Biochemist: The target is an AsnC family transcriptional regulator from Bacteroidota.

Target sequence: MNNIMLDSIDIKLLNALQQDARLTNRELAEILNLSTTPVYERIKKLEKKGIIKSYVALLDASKVDKNLVAITQVKLDIHSKKLIEAFNKKIKTFDEVMECYHTSGDADFILKIMVSDLEDYYRFIMEKLTQTTDVAHINTSFVLNEIKYTTAIQL

Starting minibinder: MSSLDDLEELYEKAQNMDPEELEEEIEDLIEEAEQTDDPEEREELLAEIFALALVLFYSNHFDAAASFFNKVIDLVLKFRKKQ

Modelled complex:
Amino acid sequence: MNNIMLDSIDIKLLNALQQDARLTNRELAEILNLSTTPVYERIKKLEKKGIIKSYVALLDASKVDKNLVAITQVKLDIHSKKLIEAFNKKIKTFDEVMECYHTSGDADFILKIMVSDLEDYYRFIMEKLTQTTDVAHINTSFVLNEIKYTTAIQL
Amino acid sequence: MSSLDDLEELYEKAQNMDPEELEEEIEDLIEEAEQTDDPEEREELLAEIFALALVLFYSNHFDAAASFFNKVIDLVLKFRKKQ
């Protein structure tokens, strides 16, 4: 991966797709001043290389009754490879967990948790997260306002 | 042992308390939960603390509510370590 090179056309294509993945090959060709065949071939190449990872719809959480977001810090008691792998496996099963990062610093993991309300958050903590062995400390910060969220990587 | 009706009465009473009184009540309940060895009594106290923290949260006292919620979590983790 150290030798992946994106030319200027690839960059324009990726920037357009990151803003609107429903753009057709014709629309992309217009933006790029190309015919549709080289646009299609570039997209297939970027997909095959894994540079384009997936296509998904993004939802407005408030319109699907997901009104509470928490940033939750987790610290484990014991840091063996086996226990970290067990924690990772368990976290992947929780639908409430939108993101989980193993980080440097005082906390071992930072989670983004999305639920309907505070009662659901409490239930998730009490019934799922604290039932996971090895958890020594949890610190919750509730997201009061989402100032910026983007999936677009500036190229 | 608190019933659902007892929690509803506590929640309604808390809505009429000013925030400083409510925070003092929650701190008292936290101290009691720390001193209690009976797991069933501790669960009742945690439910009461949570009900009062809900009042703080929905009245826009978010920092206080988060602080008490995190203290409840600390207690839960402490109680599990005693096993």

Structural biologist: The structures and outcomes are all computed, so experiments might show something different.

Biochemist: How does mutating the binder's phenylalanine 69 to leucine and arginine 80 to lysine affect complex formation?

Structural biologist: Complex formation is predicted to be favoured, making this variant the reference. In helix 4, Leu69 keeps the ring's contacts with target Tyr121, Tyr122, Thr140 and Phe142, while position 80 still only grazes target Thr130 and Gln131. Binder Val72 now reaches target Tyr122, and binder Leu77 reaches target Ile138. The smaller leucine may let the helix settle, though neither mutation is tested alone.

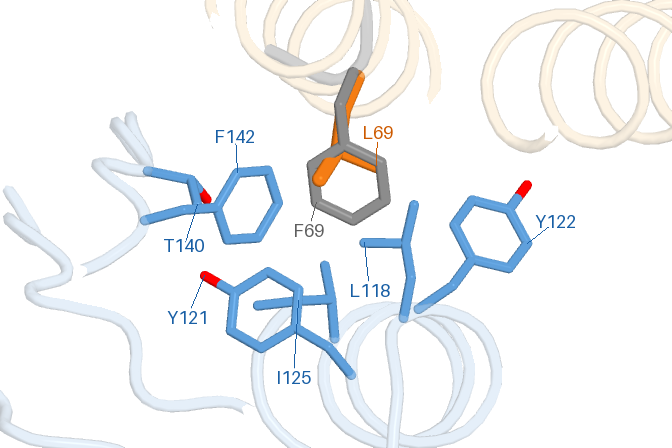
Phenylalanine 69 to leucine near target Tyr121, Tyr122, Thr140 and Phe142, with the old side chain gray, the new one orange and target residues blue. Dashes in these pictures mark polar contacts in a single prediction; the text follows the consensus of the predictions, so the two can differ.

Biochemist: Would phenylalanine 50 to methionine with leucine 77 to valine compromise the binder's hold?

Structural biologist: Yes, it likely would. In helix 3, Phe50 rests against target Leu118, Glu119 and Tyr122, whereas methionine keeps only Tyr122. The shorter Val77 trades target Thr130, Val135, His137 and Ile138 for Ala136 alone. Both seem to cover their patches less well.

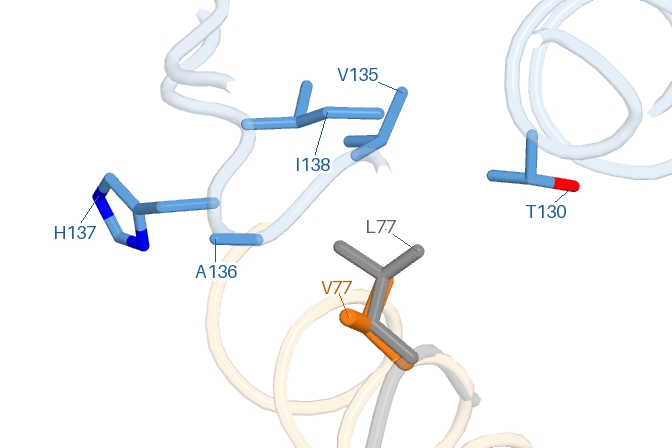
Leucine 77 to valine beside target Thr130, Val135, Ala136, His137 and Ile138.

Biochemist: What do phenylalanine 57 to leucine and leucine 77 to glutamate mean for target engagement?

Structural biologist: Probably much weaker engagement. No reliable placement emerges, so the new contacts are unknown. In the reference, helix 3's Phe57 lies against target Leu68, Leu118 and Phe142. Shrinking it while putting a charge in Leu77's largely nonpolar site could undermine both anchors.

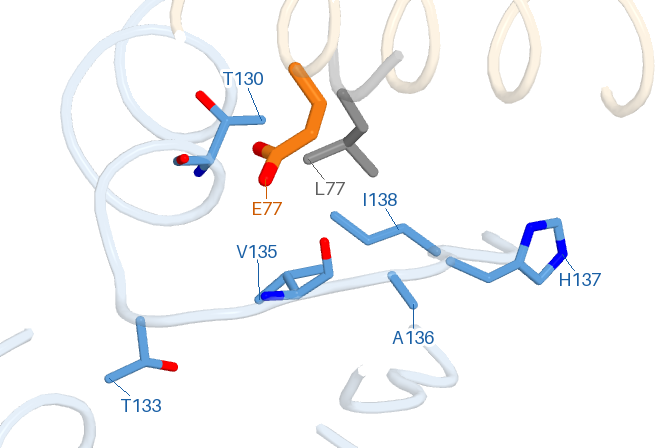
Leucine 77 to glutamate, with target Thr130, Val135, His137 and Ile138.

Biochemist: Does leucine 54 to proline with leucine 69 to alanine gain affinity?

Structural biologist: No, predicted affinity falls sharply. Pro54 keeps target Leu118 but loses Glu119, and proline may distort helix 3. Ala69 retains only target Tyr122, suggesting that it is too small for the site. Binder Phe50 also leaves target Leu118 and Glu119 and picks up Met126.

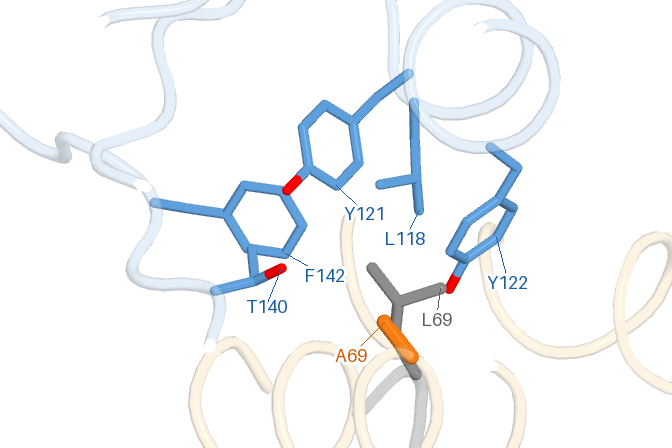
Leucine 69 to alanine among target Tyr121, Tyr122, Thr140 and Phe142.

Biochemist: How does the complex fare with tyrosine 58 to tryptophan and phenylalanine 62 to aspartate?

Structural biologist: Its formation is predicted to be strongly disfavoured. Tyr58 hydrogen-bonds to target Glu119 and the Leu118 backbone, while tryptophan only packs against Leu68 and Leu118. Asp62 loses the ring's contact with target Leu144. The binder shifts, bringing its Glu8 near target Glu119, where the like charges may repel.

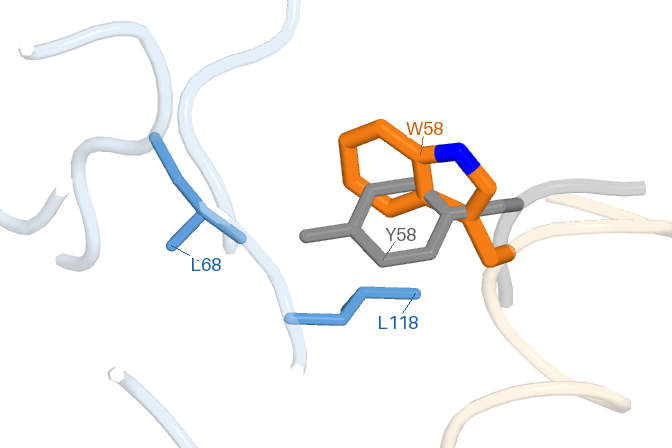
Tyrosine 58 to tryptophan near target Leu68 and Leu118, with the old binder laid onto the new pose.

Biochemist: Would phenylalanine 62 to isoleucine and lysine 80 to asparagine loosen the hold?

Structural biologist: Unlikely; it probably stays about the same. Ile62 keeps target Leu144 and adds Phe142, so another hydrophobic side chain can apparently replace the ring. Asn80, like lysine, just brushes target Thr130 and Gln131. The reference stands.

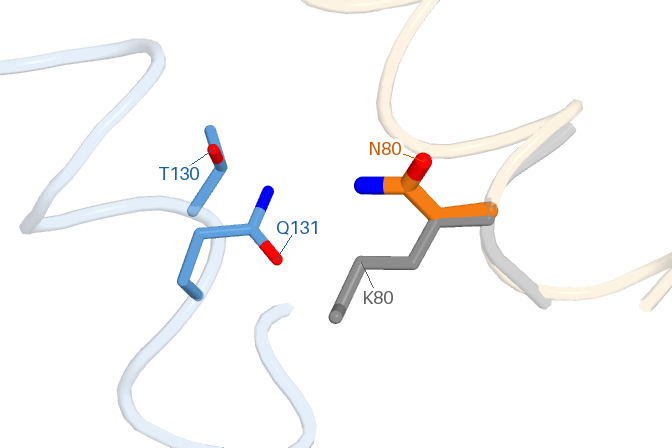
Lysine 80 to asparagine near target Thr130 and Gln131.

Biochemist: What happens to engagement with phenylalanine 57 to histidine and aspartate 63 to tyrosine?

Structural biologist: It probably weakens. The smaller, more polar His57 keeps target Leu118 but loses Leu68 and Phe142. Tyr63 skims target Leu144, where aspartate had no lasting contact. Binder Asn70 also loses a hydrogen bond to target Thr140.

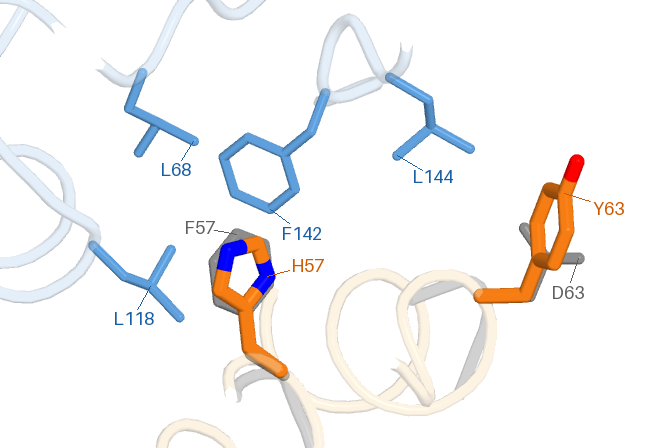
Phenylalanine 57 to histidine and aspartate 63 to tyrosine, with target Leu68, Leu118, Phe142 and Leu144.

Biochemist: Do alanine 66 to isoleucine and lysine 80 to leucine raise affinity?

Structural biologist: No, a large drop is predicted. Ile66 meets target Phe142 as alanine did, and position 80 remains peripheral. However, binder Leu69 loses target Tyr121 and Tyr122, and binder Asn70 loses a hydrogen bond to target Thr140. The bulkier isoleucine may wedge helix 4 away.

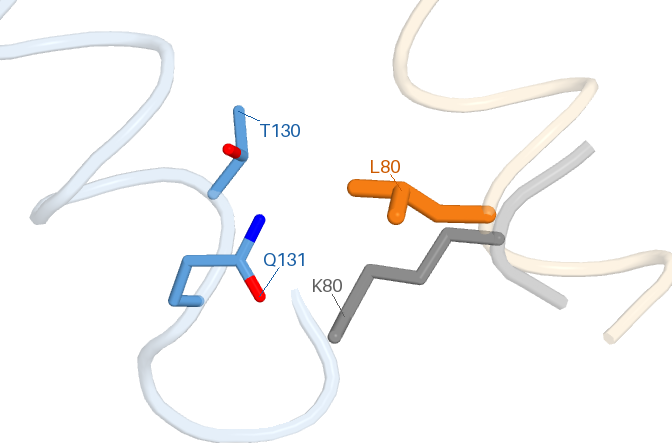
Lysine 80 to leucine near target Thr130 and Gln131.

Biochemist: What is the effect of phenylalanine 50 to arginine and phenylalanine 57 to leucine on complex formation?

Structural biologist: It is predicted to be heavily disfavoured. Arg50 keeps only target Tyr122 and forms no salt bridge with Glu119. Leu57 retains target Leu118 and Phe142 but loses Leu68. The two broad rings seem to cover this surface better.

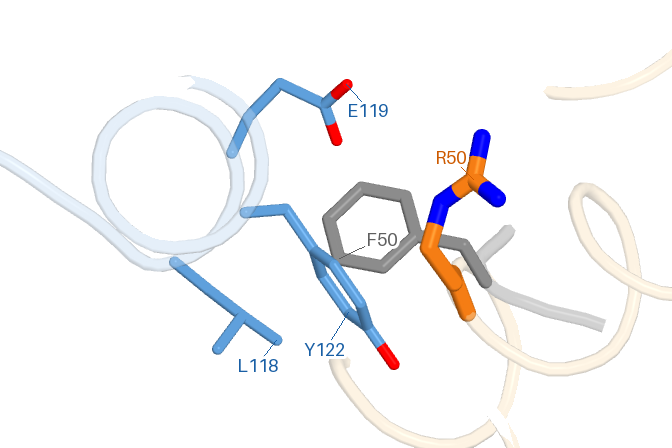
Phenylalanine 50 to arginine beside target Leu118, Glu119 and Tyr122.

Biochemist: Would phenylalanine 50 to valine with valine 72 to phenylalanine compromise the hold?

Structural biologist: Yes, that is likely. Val50, like methionine and arginine, loses target Leu118 and Glu119. Phe72 keeps target Tyr122 and adds Met126, but binder Leu69 loses its own contact with that tyrosine, perhaps through crowding.

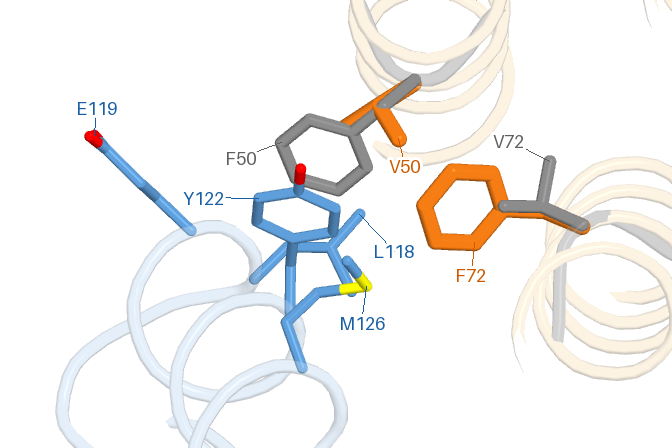
Phenylalanine 50 to valine and valine 72 to phenylalanine, with target Leu118, Glu119, Tyr122 and Met126.

Biochemist: How does engagement respond to valine 72 to aspartate and aspartate 74 to alanine?

Structural biologist: It probably strengthens, and this variant becomes the reference. Asp72 still packs against target Tyr122 and adds a hydrogen bond to it, a natural pairing of carboxylate and hydroxyl. Ala74 gives up a hydrogen bond to target His137 and has no stable contact. The new bond may outweigh the old, though the mutations' effects can't be separated.

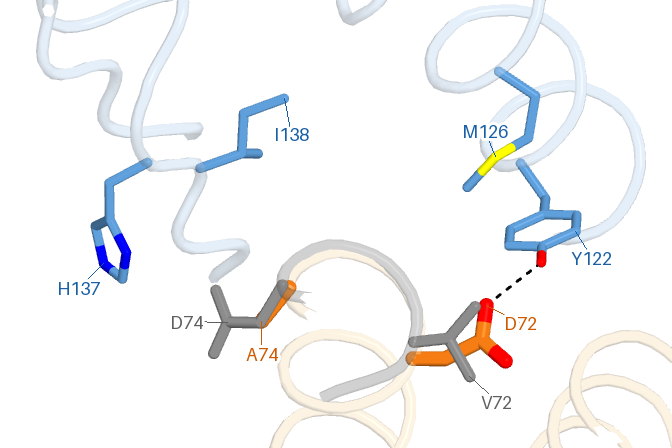
Valine 72 to aspartate and aspartate 74 to alanine, with target Tyr122 and His137.

Biochemist: Is there an affinity gain from alanine 53 to serine and aspartate 63 to tyrosine?

Structural biologist: No, predicted affinity is essentially unchanged, so neither is kept. Position 53 makes no consistent target contact either way, and Tyr63 again only skims target Leu144. That suggests His57 was the problem in the earlier pairing with Tyr63.

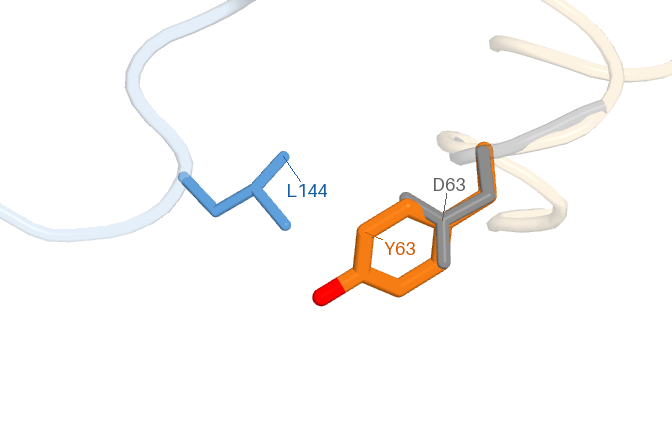
Aspartate 63 to tyrosine near target Leu144.

Biochemist: How do phenylalanine 62 to glutamate and isoleucine 73 to methionine affect complex formation?

Structural biologist: It is predicted to be disfavoured. Glu62 still touches target Leu144, but brings a charge to a nonpolar partner. Met73 keeps target Ile125 and exchanges Ile138 for Tyr121. Binder Leu69 loses target Tyr121 and Tyr122 and meets Leu118 instead, so methionine may be displacing its neighbour.

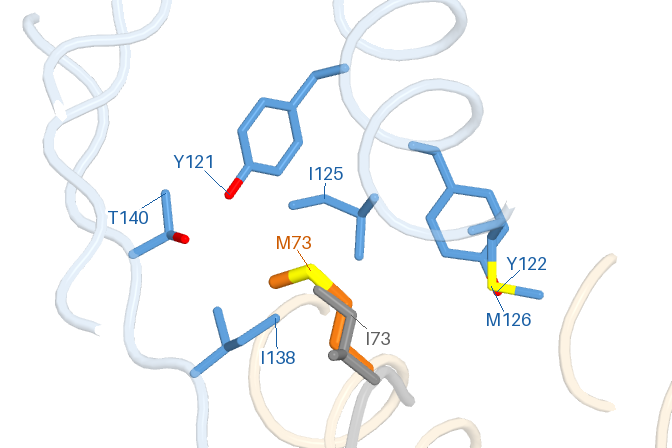
Isoleucine 73 to methionine among target Tyr121, Ile125 and Ile138.

Biochemist: Would phenylalanine 62 to tyrosine and leucine 77 to lysine weaken the hold?

Structural biologist: Yes, probably severely. Tyr62 preserves the contact with target Leu144. Lys77 keeps target Thr130, reaches Ala136 and hydrogen-bonds to the Val135 backbone, but stops packing against Val135, His137 and Ile138. Binder Ile73 also loses target Ile138. The hydrogen bond seems poor compensation for that packing.

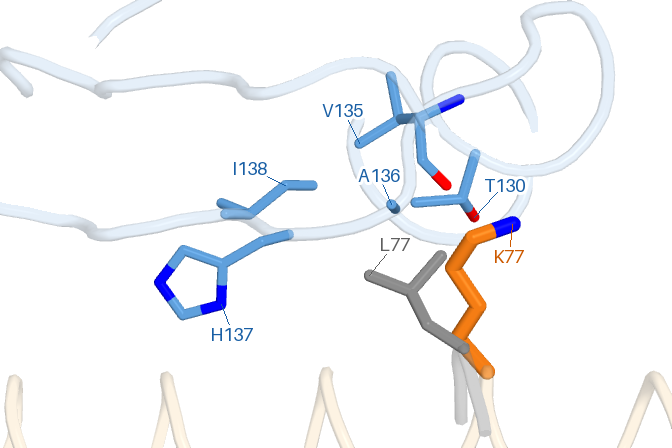
Leucine 77 to lysine beside target Thr130, Val135, Ala136, His137 and Ile138.

Biochemist: What follows for engagement from asparagine 70 to glutamine and leucine 77 to phenylalanine?

Structural biologist: Probably far weaker engagement. Asn70 hydrogen-bonds to target Asn139 and Thr140, including the latter's backbone, whereas the longer glutamine merely touches Asn139. Phe77 gains target Leu129 but loses His137. The binder shifts, and its Phe57 leaves target Leu68 and Leu118. Similar chemistry apparently isn't enough when the size changes.

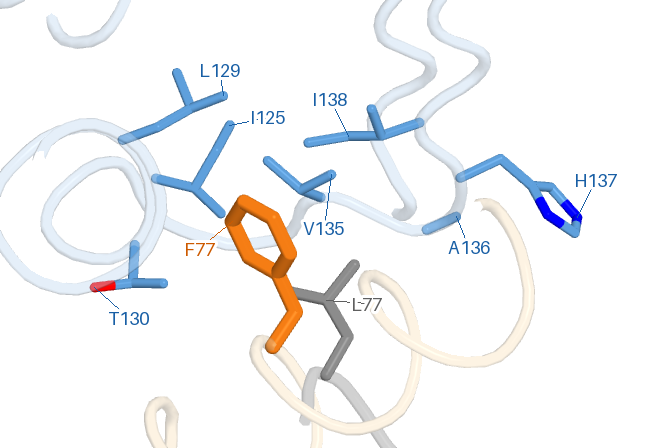
Leucine 77 to phenylalanine among target Leu129, Thr130, Val135, His137 and Ile138.

Biochemist: Do leucine 4 to glutamate and tyrosine 58 to lysine improve affinity?

Structural biologist: Yes, predicted affinity improves, giving a new reference. Lys58 replaces tyrosine's hydrogen bond to the target's Leu118 backbone with a salt bridge to Glu119. Position 4, in helix 1, has no persistent target contact before or after. The charge pair is the likelier explanation, although Glu4 could help indirectly.

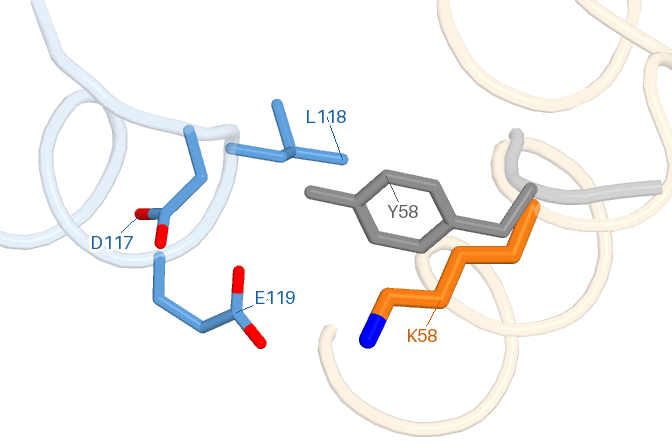
Tyrosine 58 to lysine near target Leu118 and Glu119.

Biochemist: How does complex formation respond to alanine 65 to lysine and asparagine 70 to aspartate?

Structural biologist: It is predicted to be strongly disfavoured, with no dependable pose from which to read contacts. Ala65 only grazes target Phe142, and lysine might crowd it. Aspartate matches asparagine's size, but its side chain cannot donate hydrogen bonds, which could break the links to target Asn139 and Thr140.

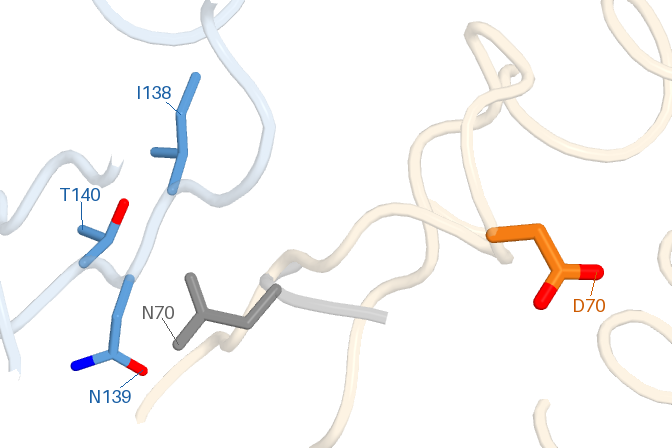
Asparagine 70 to aspartate near target Asn139 and Thr140, with the variant laid onto the earlier design's pose.

Biochemist: Which design comes out best overall?

Structural biologist: The reference carrying Glu4, Lys58, Leu69, Asp72, Ala74 and Lys80. It is predicted to bind far better than the starting design, with a confidently modelled interface.

Final sequence: MSSEDDLEELYEKAQNMDPEELEEEIEDLIEEAEQTDDPEEREELLAEIFALALVLFKSNHFDAAASFLNKDIALVLKFKKKQ

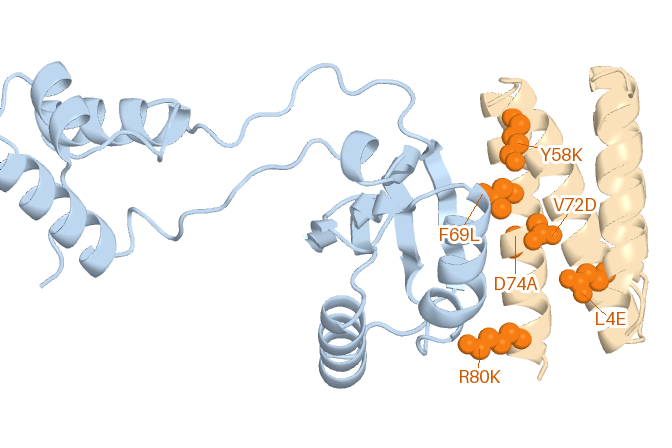
The final complex, with the target pale blue, the binder pale orange and side chains that differ from the start as orange spheres.

Biochemist: What does this target want from a binder?

Structural biologist: The predictions favour closely fitted hydrophobic side chains on helices 3 and 4, though paired mutations make individual preferences inferences. Phe50, Leu54 and Phe57 gather around target Leu118. Position 62 suits phenylalanine or isoleucine against target Leu144, and position 66 a small residue against Phe142. Leu69 meets target Tyr121 and Tyr122, while Ile73, Val76 and Leu77 cover target Ile125, Met126, Thr130 and Ile138.

The favoured polar pairs are binder Asn70 with target Asn139 and Thr140, binder Asp72 with target Tyr122, and binder Lys58 with target Glu119. Binder Lys81 also keeps a salt bridge to target Asp77.

The predictions argue against replacing the rings at 50 and 57, proline at 54, acids at 62, bulk at 66, alanine at 69, methionine at 73, and changing the size or charge of Asn70 or Leu77.